# Antibody variants against the DRBM domain of ribonuclease 3

Target, the DRBM domain of Syntrophobacter fumaroxidans ribonuclease 3: DYKTQLQELTQARYKLTPVYVLDREEGPDHDKTFHMNVVLEGQVLAGGSGKSKKDAQQAAAEKALQIIAA

Starting antibody Fv: VH: QVQLVQSGAEVKKPGASVKVSCKASGYTFTSGDMHWVRQAPGQGLEWIGYILPILNITYYNQKFKNRVTMTRDTSTSTAYMELSRLRSEDTAVYYCARDYNVRGRFISYFDIWGQGTTLTVSS VL: DIQMTQSPSSLSASVGDRVTITCKASQSLSWRGDNLLNWYQQKPGKAPKLLIYAASSLQSGVPSRFSGSGSGTDFTLTISPVQAEDFATYYCQQDRQLPVTFGAGTKLELK

The site centers on target Q11 to L16, where a helix runs into a loop. Heavy D33, Y50 and L52 gather around target Y14, heavy CDR3 covers Q11, A12 and R13, and the light chain forms salt bridges with E8 and K15. Heavy CDR2 also reaches target strand residues L40, Q43 and L45 and helical I68.

Antibody residues are labeled heavy or light, and numbering is sequential along each chain. All structures and binding outcomes are computed predictions, not measurements. Each mutant is made from and compared with the incumbent, the best design so far.

## Heavy D33P and heavy I54R

Heavy D33 rests against target Y14, while heavy I54 only grazes I67 and I68. In this model, the pair appears to leave the antibody far better at binding, and the mutant becomes the incumbent.

Heavy P33 keeps the Y14 contact, and heavy R54 lies against target I68 and A70, hydrogen bonding to the I68 backbone. Heavy F106 gains a backbone hydrogen bond with target K15. Proline may suit an aromatic neighbor better than a carboxylate does, and arginine adds polar reach, but their contributions cannot be separated.

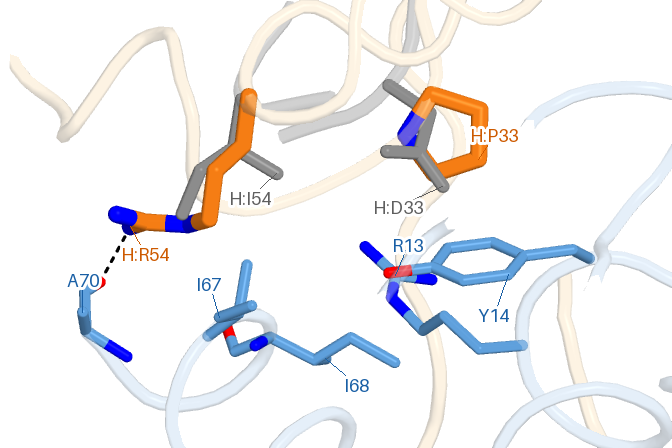
Heavy I54R and D33P near target R13, Y14, I68 and A70, with old side chains gray, new ones orange and target residues blue. Here and below, any dashes link polar atoms that lie close in one sampled model; the discussion ignores those that don't recur across predictions.

## Heavy P33A and light R32Y

Heavy P33 contacts target Y14, and light R32, in CDR1, forms a salt bridge with E8. The mutant is predicted to be a far weaker binder than the incumbent and is dropped.

Neither new residue holds a steady contact, the pose shifts, and heavy F106 loses target Q11 and its hydrogen bond with K15. Alanine may be too small to support Y14, although the bulky light-chain tyrosine could also be responsible.

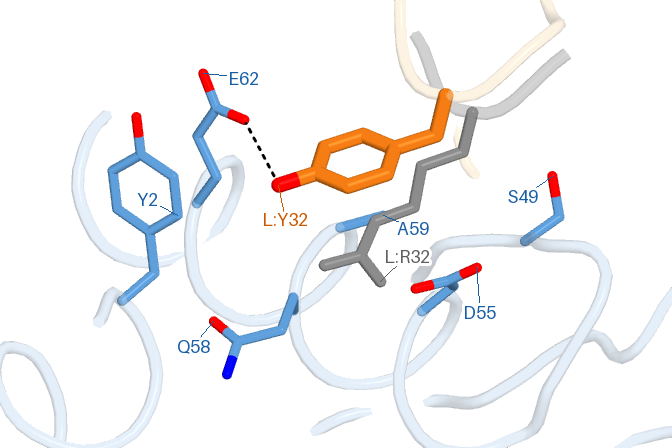
Light R32Y, with the old binder laid onto the new pose, near target Y2, D55, Q58 and E62.

## Heavy D99E and heavy N101R

In CDR3, heavy D99 brushes target R13 and heavy N101 lies against it. The prediction is that these mutations may render the antibody far less potent at binding, so the incumbent stays.

Both positions keep those contacts, but heavy R54 loses target A70, heavy I57 loses E41, and heavy F106 loses its K15 hydrogen bond. Repulsion between the new arginine and R13 is a plausible cause, though the longer glutamate may contribute.

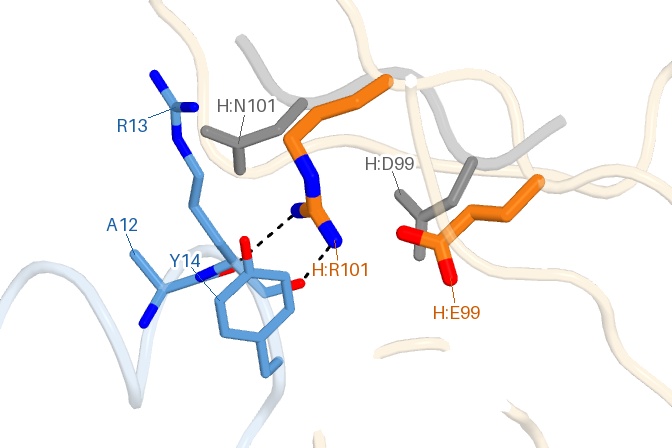
Heavy N101R and D99E beside target A12, R13 and Y14.

## Light R96G and light L98I

In light CDR3, R96 skims target K15 and L98 presses against it. With both mutations applied, binding is expected to be reduced, and neither is kept.

Light G96 and I98 make similar contacts, but light D95 trades its salt bridge with K15 for a backbone hydrogen bond. A flexible glycine or a β-branched isoleucine may reshape the loop enough to disturb that charge pair.

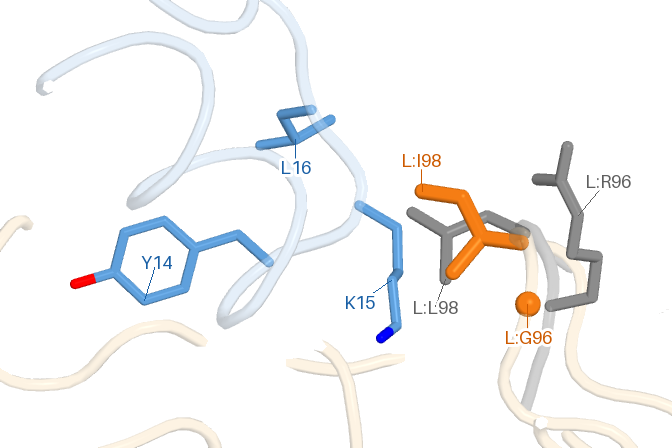
Light L98I and R96G beside target Y14, K15 and L16.

## Heavy F106N and light R32Y

Heavy F106 covers target Q11 and A12 and makes a backbone hydrogen bond with K15, while light R32 pairs with E8. Predicted binding deteriorates versus the incumbent, which is retained.

Heavy N106 keeps only A12, and light Y32 scarcely reaches E8. Light W31 picks up target Q11 and light D95 gains a backbone hydrogen bond with K15, apparently without compensating. Losing the broad phenyl surface may matter, but that change is not isolated.

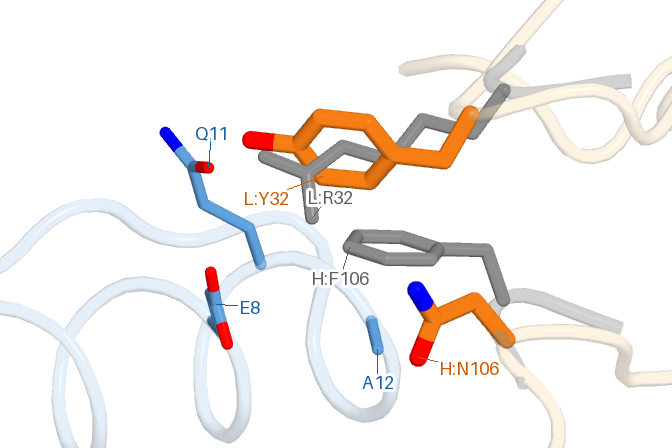
Heavy F106N and light R32Y beside target E8, Q11 and A12.

## Light R32T

This mutation alone replaces the arginine paired with target E8. In this model, it appears to leave the antibody no better or worse at binding, and the incumbent stands.

Light T32 has no stable target contact. The salt bridge therefore seems dispensable, perhaps because water serves these charges nearly as well.

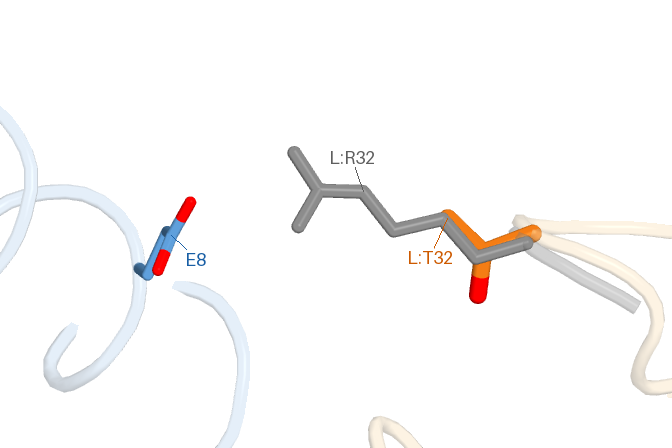
Light R32T beside target E8.

## Heavy R103E

Heavy R103 sits in CDR3 without a lasting target contact. The mutant is predicted to be a stronger binder than the incumbent and replaces it.

Heavy E103 makes no lasting contact either, so contacts do not explain the gain. Reversing the charge may improve longer-range electrostatics near target R13.

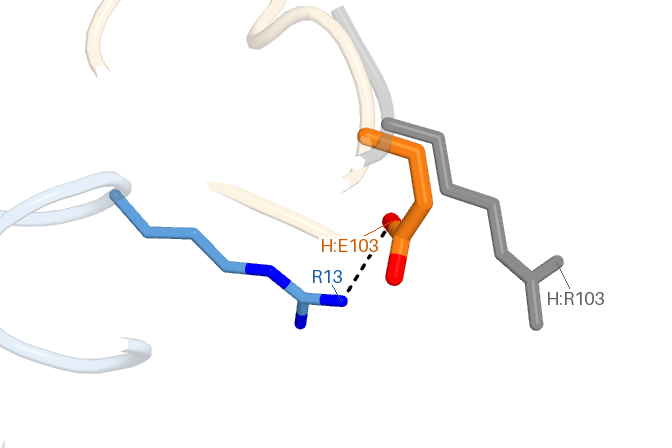
Heavy R103E near target R13.

## Light V100T

Light V100, in CDR3, has no regular contact with the target. As modelled, threonine may leave the antibody about equally potent at binding, and it is not adopted.

Light T100 also stays off the target. Heavy L55 loses a contact with target Y14 at no evident cost.

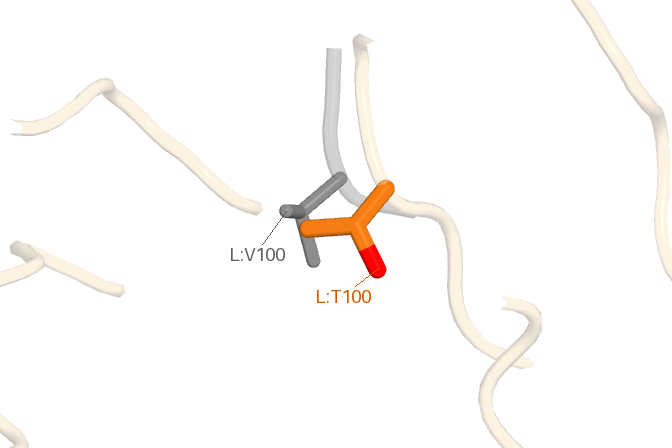
Light V100T, with no target residue close enough to draw.

## Heavy F106N and light L98W

Heavy F106 engages target Q11, A12 and K15, and light L98 also rests on K15. With these mutations applied, binding is expected to be greatly reduced, and the mutant is discarded.

The complex cannot be placed reliably, so the new contacts are unknown. Removing one ring while crowding a larger one beside K15 could disrupt the fit.

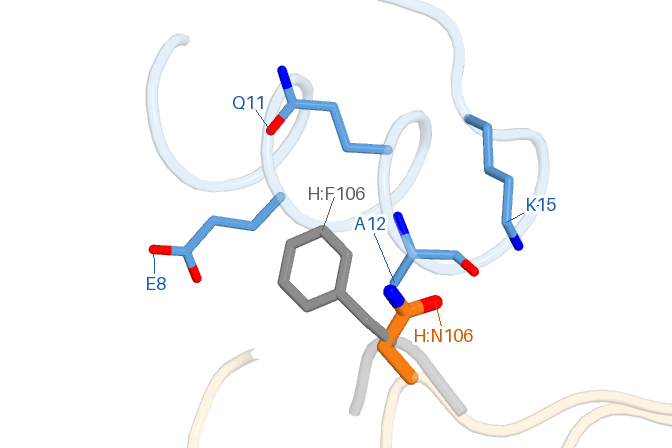
Heavy F106N with target E8, Q11, A12 and K15.

## Heavy L52I and heavy N101Y

Heavy L52 contacts target Y14, while heavy N101 lies against R13 and hydrogen bonds to the A12 backbone. Predicted binding improves over the incumbent, and both mutations are carried forward.

Heavy I52 retains Y14, and heavy Y101 retains R13 without the hydrogen bond. An aromatic face may suit the arginine, or isoleucine may fit Y14 more closely; neither is tested alone.

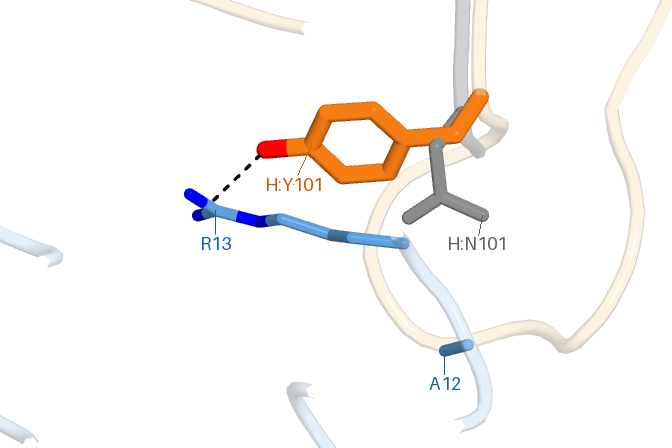
Heavy N101Y beside target A12 and R13.

## Heavy S31K and light R96K

Heavy S31, in CDR1, and light R96 make glancing contacts with target R13 and K15, respectively. In this model, the lysines appear to leave binding no better or worse, and neither is kept.

Both contacts remain marginal, which may explain the tolerance. Heavy E103 gains a salt bridge with R13 without a net benefit.

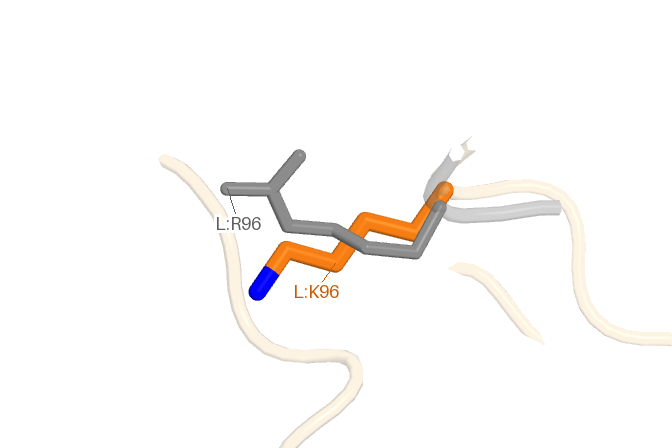
Light R96K, with no target residue near enough to show.

## Heavy R54K and heavy D99N

Heavy R54 lies against target I68 and A70 and hydrogen bonds to both backbones, while heavy D99 grazes R13. The mutant is predicted to be comparable to the incumbent, which stays.

Heavy K54 preserves the hydrogen bonds but packs only against I68, and heavy N99 still grazes R13. Lysine probably substitutes because it too is a long, positive donor.

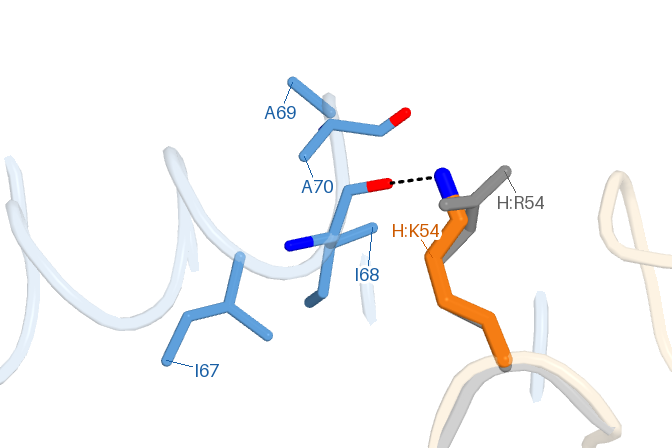
Heavy R54K beside target I67, I68, A69 and A70.

## Light R32K

Light R32 forms a salt bridge with target E8. By prediction, lysine may leave the antibody about equally potent at binding, so arginine is retained.

Light K32 keeps the bridge. Given the similar result with threonine, this position seems to contribute little.

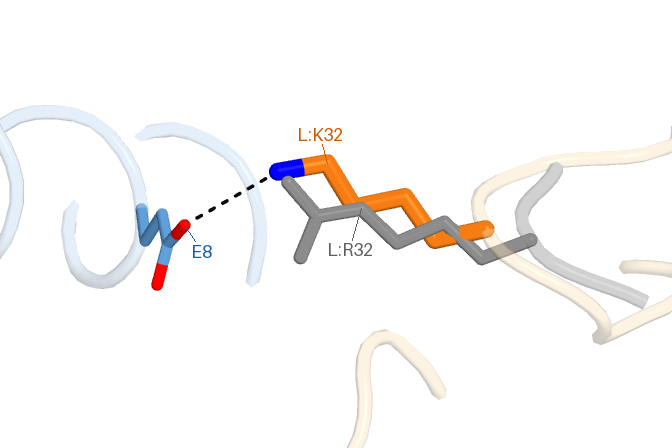
Light R32K beside target E8.

## Heavy S31Y and heavy R54Q

Heavy S31 brushes target R13, and heavy R54 holds the I68 and A70 backbones. With both mutations applied, binding is expected to be reduced, and the incumbent remains.

Heavy Y31 still only brushes R13. Heavy Q54 hydrogen bonds to the target I67 and I68 backbones and rests on I68, but loses A70. The missing reach or positive charge may be the cost, although the tyrosine cannot be excluded.

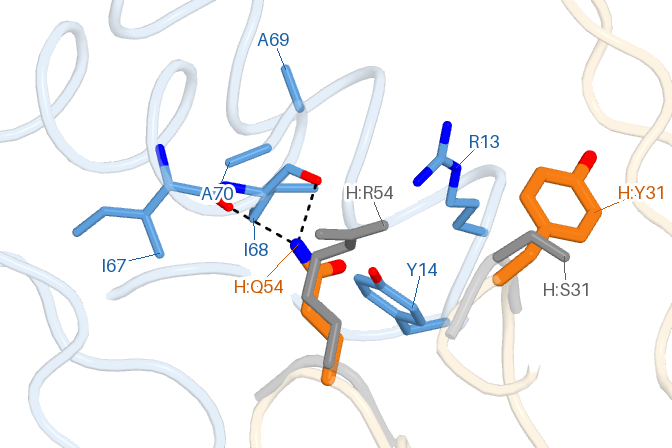
Heavy R54Q and S31Y near target R13, I67, I68 and A70.

## Light D95S

Light D95, in CDR3, forms a salt bridge with target K15. Predicted binding deteriorates versus the incumbent, so aspartate stays.

Light S95 makes only a backbone hydrogen bond with K15. This single mutation suggests that the negative charge matters here.

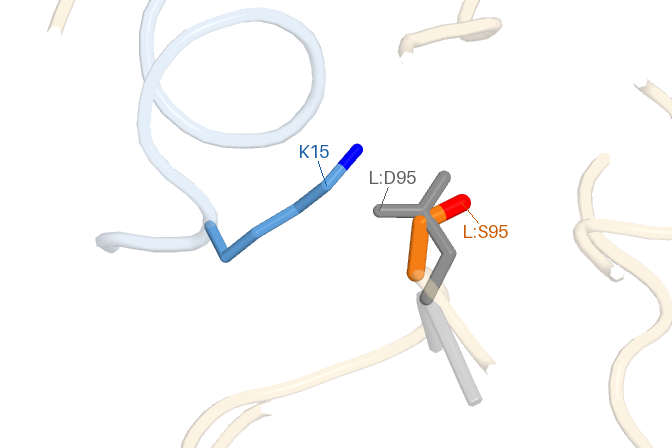
Light D95S beside target K15.

## Heavy I52L and heavy Y101S

Heavy I52 sits against target Y14 and heavy Y101 against R13. In this model, the pair appears to leave the antibody worse at binding and is not adopted.

Heavy L52 still contacts Y14, whereas heavy S101 hardly reaches target A12 or R13. Lost aromatic packing is a likely reason, but position 52 again changes alongside it.

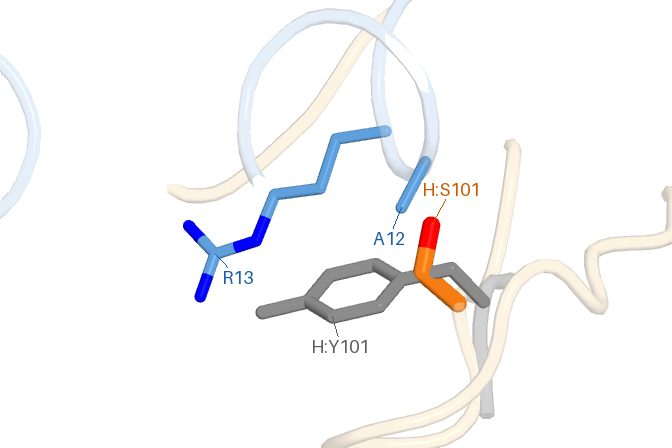
Heavy Y101S beside target A12 and R13.

## Heavy D33P, L52I, I54R, N101Y and R103E together

The best design carries these five heavy-chain mutations and the original light chain. Its interface is confidently modelled, and it is predicted to bind far better than the start.

Its sequence: VH: QVQLVQSGAEVKKPGASVKVSCKASGYTFTSGPMHWVRQAPGQGLEWIGYIIPRLNITYYNQKFKNRVTMTRDTSTSTAYMELSRLRSEDTAVYYCARDYYVEGRFISYFDIWGQGTTLTVSS VL: DIQMTQSPSSLSASVGDRVTITCKASQSLSWRGDNLLNWYQQKPGKAPKLLIYAASSLQSGVPSRFSGSGSGTDFTLTISPVQAEDFATYYCQQDRQLPVTFGAGTKLELK

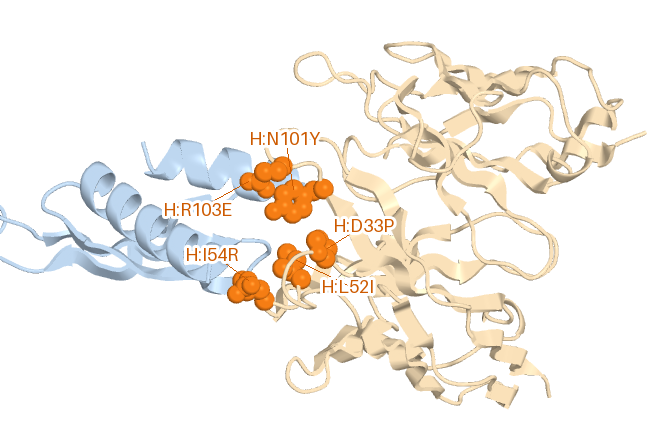
The whole final complex, with the target pale blue, the binder pale orange and side chains that differ from the start as orange spheres.

The predictions favor a largely nonpolar surround for target Y14, built from heavy P33, Y50, I52 and L55, with heavy I57 and Y59 extending toward target L40 and L16. They favor a long, positive donor at heavy 54 for the target I68 and A70 backbones, and aromatic rings at heavy 101 and 106 over target Q11 to R13, although these preferences rest on paired mutations. Single mutations support an acid at light 95, opposite target K15, and glutamate over arginine at heavy 103. Light 32 accepts arginine, lysine or threonine.

The predictions disfavor removing the charge at light 95. With less certainty about individual causes, they also disfavor alanine at heavy 33, glutamine at heavy 54, arginine or serine at heavy 101, asparagine at heavy 106, tyrosine at light 32, and isoleucine or tryptophan in place of light L98 beside target K15.